Student: The target is a DUF3572 family protein from Paracoccaceae, possibly just one domain of it.

Target sequence: MKNPGKPPVYGREAAETLGAQALEWLAGDPERLTGFLGASGLSPRELMTRASDPAILGAILDHLMTSDDLVMAFCDAMGLSYLAPQAARAVLPGGETWHWT

Starting nanobody, numbered sequentially along the chain: QVQLVESGGGLVQAGGSLRLSCAASGSISSIAFMGWYRQAPGKQRELVAAIITDIFIYYADSVKGRFTLSRDNAKNTVYLQMNSLKPEDTAVYYCNVWSLGDYWGQGTQVTVSS

Structure prediction before any mutation:
């Protein structure tokens, strides 16, 4: 686990970029993508048409953070702090819900 | 930057066929979605056909059985084979690629005369 010190700071554009990276990472693995669609209730059509919607990108980051293994695999693949997904999530629509951390 | 090159539109008689192609190029790590939207005059743009990865292919109900989407992953190119064309298929067709965000072609006109 990486050092839990100060989280990285994200502006809105950087957070959207991180969310898009997460979507692209999920899309490269059929099980991961199917898992997200099942958990979110989104159809493939809804994902295709709304992939750049900041609310969808936030939902993708939420999904990653439901599993330590999933969020760590993503961050390791991207060379990111394990605190990056939550920091980015906070500035996307619905991000005020960091209540348990 | 992703750049899109569209081809294959034109004028065709009802019942005819056209094949659209869209090649994506540029500095891209991967492409999550490729596909086609269309917009007829006075109508909203609608998704016609798209592919996510190698697993999910979507077709609008209005084109199922007549249109076939295929992808050449080595060339980052998507093709839309449009058979049994109808006047209601008349629209500007836009290639769409999603790679860390949306990229759009300039559009190609398809006109189906009755």
């Amino acid at each position: 686990m990486k050092n839990p010190g100060k989280p990285p700071v994200y502006g809105r554009e950087a957070a959207e970029t991180l969310g898009a990276q997460a979507l692209e990472w999920l899309a490269g693995d059929p099980e991961r993508l199917t898992g997200f669609l099942g958990a979110s209730g989104l159809s493939p059509r809804e994902l295709m048409t709304r992939a750049s919607d900041p609310a969808i990108l936030g939902a993708i980051l939420d999904h990653l953070m439901t599993s330590d293994d999933l969020v760590m695999a993503f961050c390791d693949a991207m060379g990111l702090s394990y605190l990056a997904p939550q920091a980015a999530r906070a500035v996307l629509p619905g991000g005020e819900t960091w209540h348990w951390t | 930057q992703v750049q899109l090159v569209e081809s294959g539109g034109g004028l065709v008689q009802a019942g005819g066929s056209l094949r659209l192609s869209c090649a994506a190029s540029g500095s891209i790590s991967s492409i999550a979605f490729m596909g086609w939207y269309r917009q007829a005059p006075g109508k909203q743009r609608e998704l016609v056909a798209a592919i996510i990865t190698d697993i999910f292919i979507y077709y609008a109900d209005s084109v199922k059985g007549r249109f076939t989407l295929s992808r050449d992953n080595a060339k980052n190119t998507v093709y839309l084979q449009m058979n049994s064309l109808k006047p209601e298929d008349t629209a500007v067709y836009y290639c769409n690629v999603w790679s860390l965000g949306d990229y759009w072609g300039q559009g190609t006109q398809v006109t189906v005369s009755s």

Tutor: Every structure and outcome here is a computed prediction, with no measurement behind it.

Student: The first candidate is Y58→G in the binder's CDR2. Y58 hydrogen-bonds to target R45 and lies against R45 and M48. What happens?

Tutor: Predicted affinity falls sharply, and G58 keeps no lasting contact with the target. Glycine has no side chain to offer the arginine a polar partner or cover the methionine, which probably explains the loss. The starting design remains the running best.

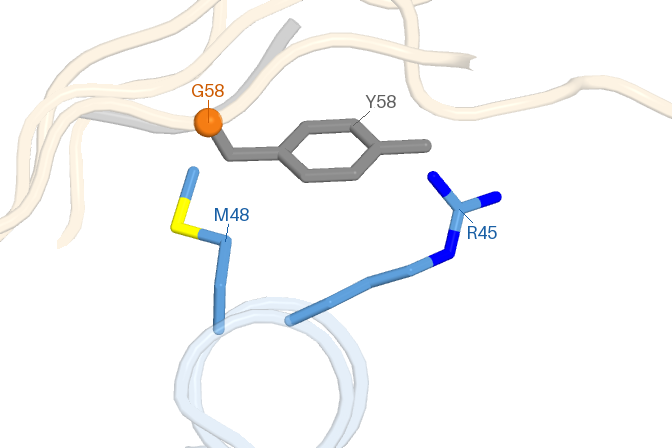
Y58→G beside target R45 and M48, with the old side chain gray, the new residue orange and the target's residues blue. The close-ups each come from a single predicted structure, whose polar contacts are dashed; the description keeps to bonds found in a majority of the models.

Student: What about F33→Q in CDR1? The phenylalanine rests against target L23, L47, M48 and A51.

Tutor: That brings a large fall in predicted affinity, and the binder can no longer be placed reliably. Those target side chains are all nonpolar, so a flexible amide is likely a poor substitute for the hydrophobic ring.

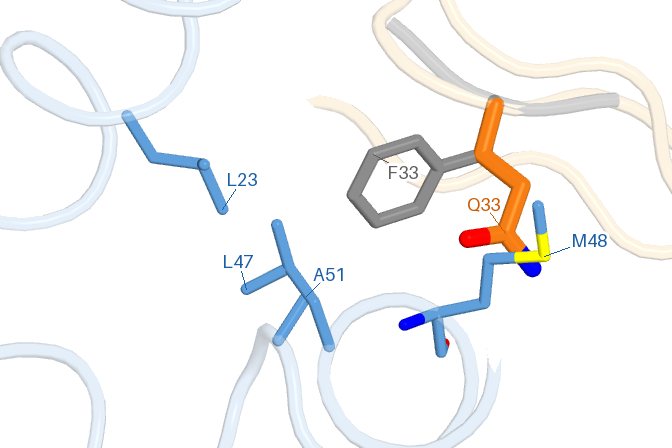
F33→Q overlaid on the earlier design's pose, with target L23, L47, M48 and A51.

Student: Next is I55→F in CDR2, where the isoleucine touches target P30.

Tutor: Predicted affinity holds about level. F55 keeps the P30 contact and also reaches target L33. The site seems to accept either hydrophobic side chain, but the added contact brings no clear gain, so I55 stays.

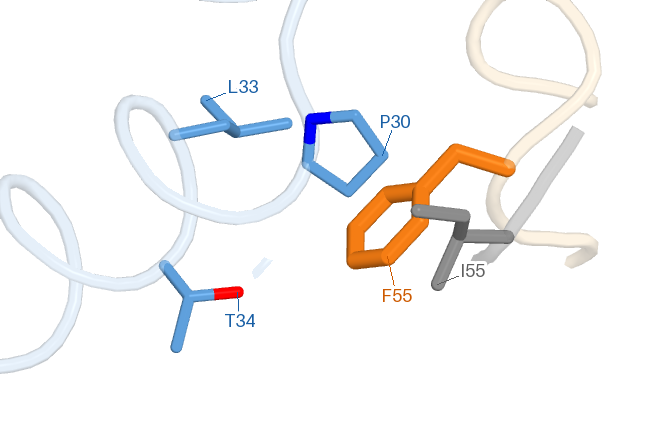
I55→F near target P30, L33 and T34.

Student: And F33→Y, at the ring that meets target L23, L47, M48 and A51?

Tutor: Predicted affinity falls steeply, with no dependable arrangement for the complex. Tyrosine adds only a hydroxyl, but that group may be crowded or buried without a partner. Together with the glutamine result, this suggests the patch disfavors polar groups.

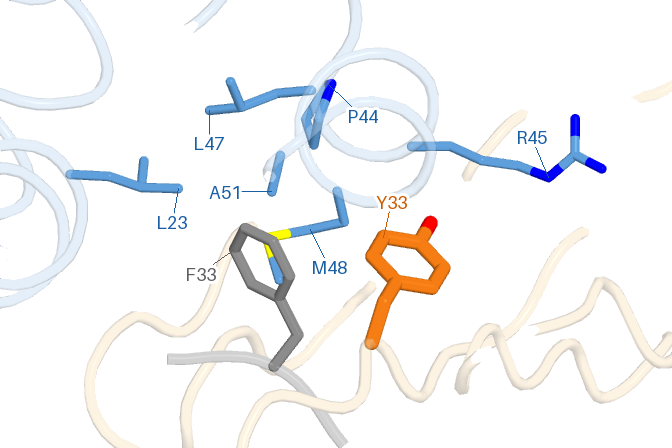
F33→Y among target L23, P44, R45, L47, M48 and A51.

Student: Suppose we combine Y58→L/L100→S. Y58 meets target R45 and M48, while L100, in CDR3, lies on target A20, Q21 and E24.

Tutor: The pair makes predicted affinity fall a long way, and the binding geometry becomes uncertain. Leucine cannot hydrogen-bond to R45, and serine offers much less nonpolar surface at position 100. Either could matter, and this candidate cannot separate them.

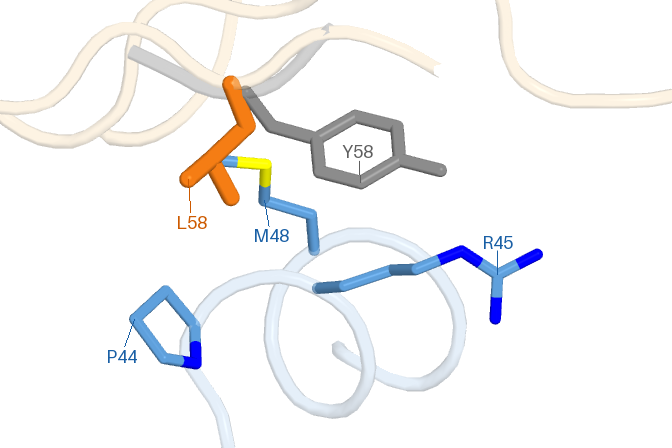
The Y58→L edit overlaid on the earlier design's pose, with target P44, R45 and M48.

Student: How does L100→D do alone, replacing the leucine against target A20, Q21 and E24?

Tutor: There is a large fall in predicted affinity, and no trustworthy placement emerges. Aspartate would remove hydrophobic contact with the target helix and put a negative charge near E24. Both effects plausibly contribute.

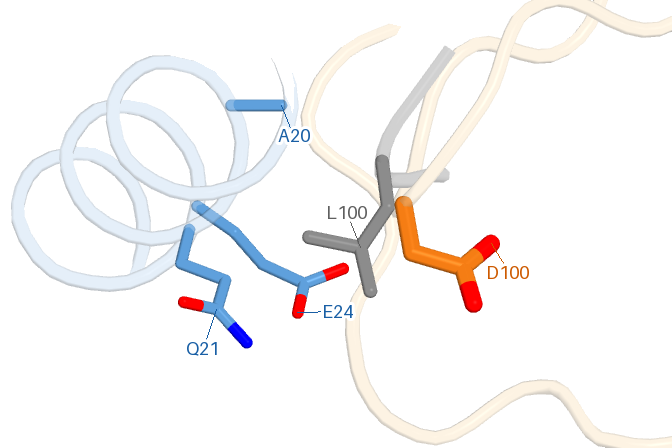
L100→D overlaid on the earlier design's pose, with target A20, Q21 and E24.

Student: Further along CDR3 is D102→Q. The aspartate hydrogen-bonds to S52 in a target loop.

Tutor: Predicted affinity falls, though less severely. Q102 only grazes target M48, T49 and S52, the hydrogen bond is gone, and binder Y58 loses its contact with M48. The shorter, charged aspartate probably suits the serine better in both reach and chemistry. The starting design is still the running best.

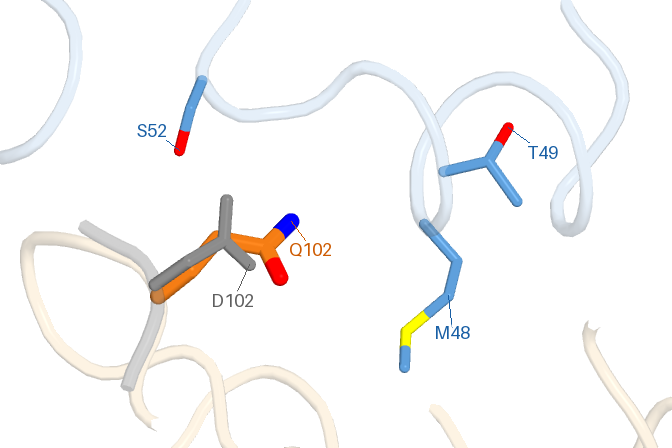
D102→Q near target M48, T49 and S52.

Student: What does W98→Y do? This CDR3 tryptophan sits against target A20, L23 and A51 and hydrogen-bonds to S52.

Tutor: It makes predicted affinity fall heavily and leaves the binder's position unresolved. Tryptophan combines a broad nonpolar face with a ring NH that can donate a hydrogen bond. Tyrosine is smaller and holds its polar group elsewhere, so it likely cannot do both jobs here.

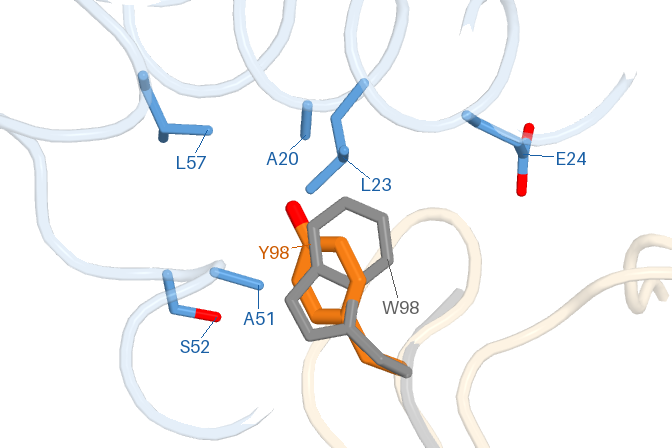
W98→Y overlaid on the earlier design's pose, with target A20, L23, E24, A51, S52 and L57.

Student: Now I52→L in CDR2, where the isoleucine nestles against target L33, P44 and M48.

Tutor: Predicted affinity rises, and this becomes the running best. L52 touches the same target residues, while binder F33 loses contact with target L23 and L47, and binder F56 with target L33. The contacts alone don't explain the gain. Leucine branches farther from the backbone, which may fit this hydrophobic patch more comfortably.

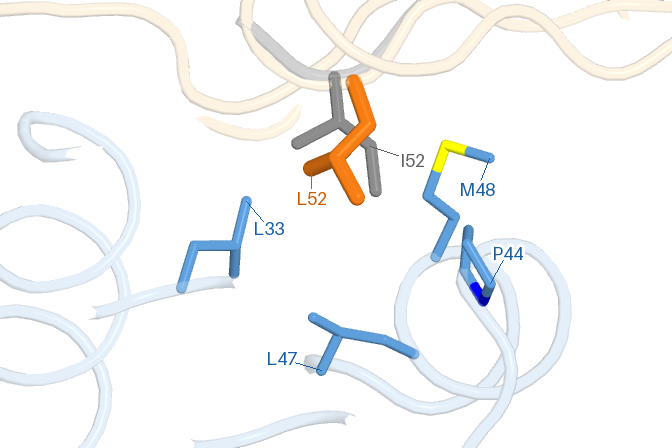
I52→L against target L33, P44, L47 and M48.

Student: With L52 in place, what about Y58→W? In this design the tyrosine lies along target R45.

Tutor: Predicted affinity falls far below the running best, and the modelled complex is unreliable. An aromatic ring is evidently not enough. The larger indole may fit poorly, and it lacks an oxygen to accept a hydrogen bond from arginine. Y58 stays.

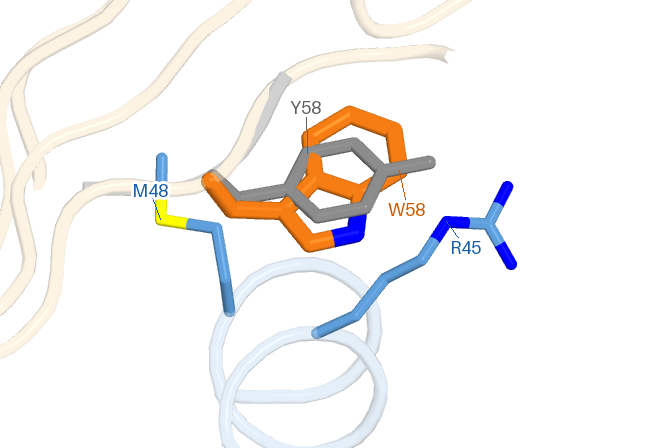
Y58→W beside target R45 and M48.

Student: Then S99→N in CDR3. The serine only brushes target E24.

Tutor: The fall in predicted affinity is large, with no well-defined binding mode. So faint a contact doesn't account for that. Position 99 lies between binder W98 and L100, so a bigger side chain might disturb the loop that presents them. The serine is kept.

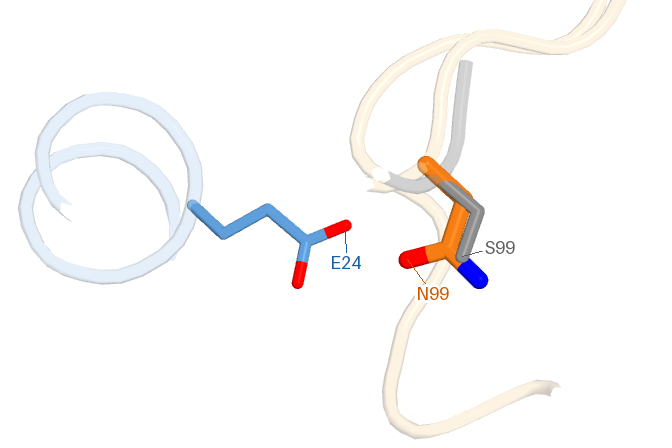
S99→N overlaid on the earlier design's pose, with target E24.

Student: What happens with T53→A in CDR2? The threonine touches target A27.

Tutor: Here predicted affinity rises, giving a new running best with L52 and A53. The alanine still touches A27, while binder L100 loses contact with target A20. No new contact explains the gain. Perhaps a small nonpolar side chain sits more easily against the helix than a branched one carrying a hydroxyl.

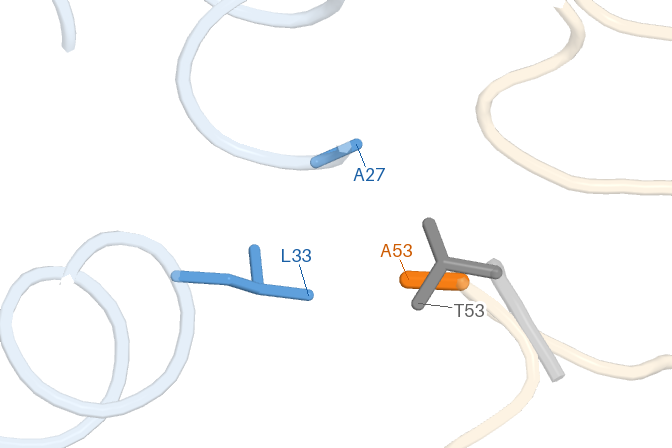
T53→A near target A27 and L33.

Student: And I51→V, also in CDR2? The isoleucine makes only marginal contact with target M48.

Tutor: Predicted affinity is essentially unchanged. V51 is just as marginal to M48, so trimming one carbon probably alters little that the target encounters. The running best keeps I51.

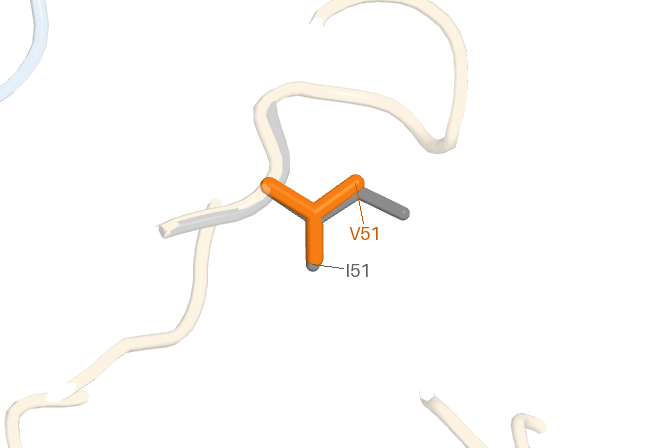
I51→V, with no target residue close enough to be drawn.

Student: How about Y58→I? In the current running best, Y58 both lies along target R45 and hydrogen-bonds to it.

Tutor: Predicted affinity falls, so the edit is left behind. I58 touches R45 and also M48, but cannot make the hydrogen bond. Nonpolar contact alone seems not to replace a polar partner for the arginine.

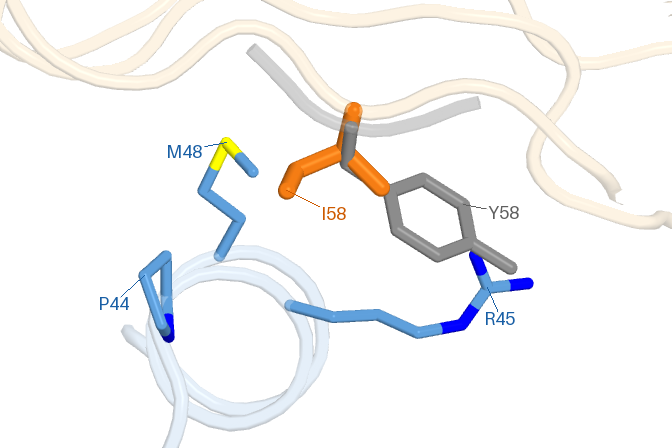
Y58→I beside target P44, R45 and M48.

Student: What does W98→Y do now that L52 and A53 are present? W98 still meets target A20, L23 and A51 and hydrogen-bonds to S52.

Tutor: Once again predicted affinity falls sharply, and the binder has no reliable placement. Seeing this in both backgrounds strengthens the inference that the site depends on tryptophan's shape and the position of its NH.

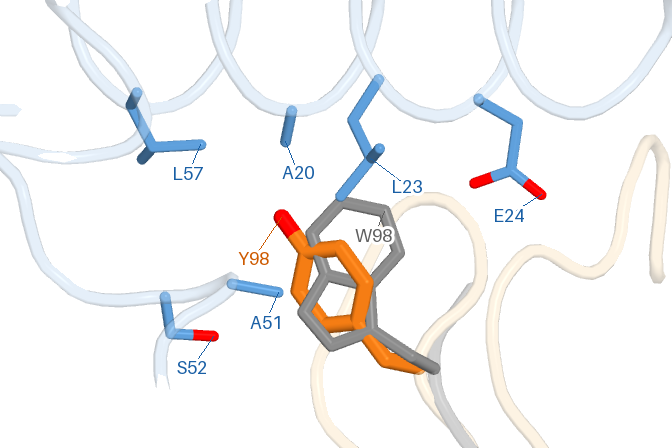
W98→Y in the design carrying L52 and A53, overlaid on the earlier pose with target A20, L23, E24, A51, S52 and L57.

Student: Consider A32→V/Y58→D. A32, in CDR1, scarcely reaches target E24 and A27, while Y58 lies along target R45 and hydrogen-bonds to it.

Tutor: Predicted affinity rises, and both edits enter the running best. V32 now rests against E24 and A27, and D58 stays against R45 and forms a salt bridge with it. Elsewhere, binder S30 now hydrogen-bonds to E24 through its backbone instead, binder L100 regains target A20, and binder A53 loses target A27. Valine may fill spare room, and aspartate complements the arginine's charge, but neither edit appears alone, so neither can take the credit.

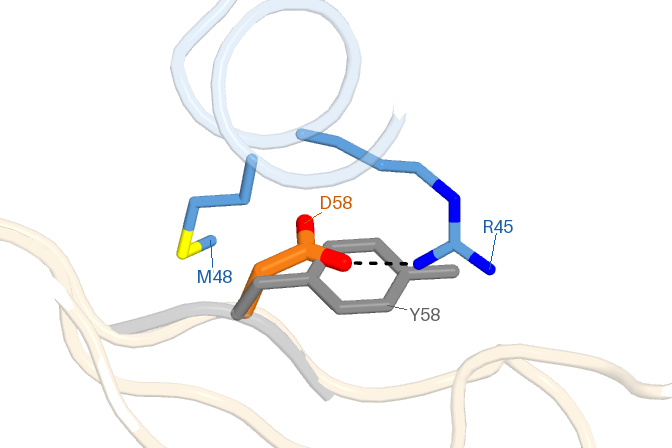
The Y58→D edit beside target R45 and M48.

Student: Which design is best overall?

Tutor: The one carrying A32→V/I52→L/T53→A/Y58→D. Its predicted affinity is far above that of the start, and its interface is modelled with confidence.

Final sequence: QVQLVESGGGLVQAGGSLRLSCAASGSISSIVFMGWYRQAPGKQRELVAAILADIFIDYADSVKGRFTLSRDNAKNTVYLQMNSLKPEDTAVYYCNVWSLGDYWGQGTQVTVSS

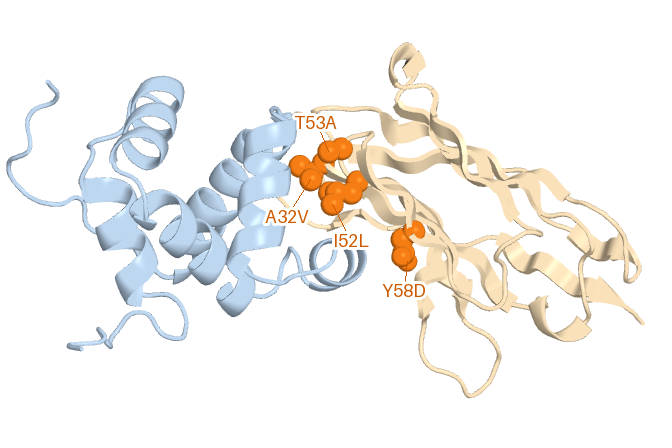
The whole final complex, with the target pale blue, the binder pale orange and the side chains that differ from the start as orange spheres.

Student: So what does this target want from a binder?

Tutor: The predictions favor hydrophobic coverage of its helices, supported by well-placed polar partners. Binder F33 covers target M48 and A51, and leucine is preferred to isoleucine at binder position 52, against target L33, P44, L47 and M48. Binder F56, never varied, adds contact with target L37 and P44. In CDR3, they favor tryptophan at 98 against target A20, L23 and A51, serine at 99, and leucine at 100 against target A20, Q21 and E24.

Among the polar contacts, binder W98 and D102 hydrogen-bond to target S52, and binder S29 and S30 to target E24. Target R45 seems to prefer an oxygen-bearing partner at binder position 58, either tyrosine or, alongside V32, aspartate. Alanine is favored over threonine at binder position 53, while 51 and 55 tolerate the hydrophobic swaps tried.

On the binder, the predictions argue against polar groups at 33, tyrosine at 98, asparagine at 99, a negative charge at 100, glutamine at 102, and glycine, isoleucine or tryptophan at 58.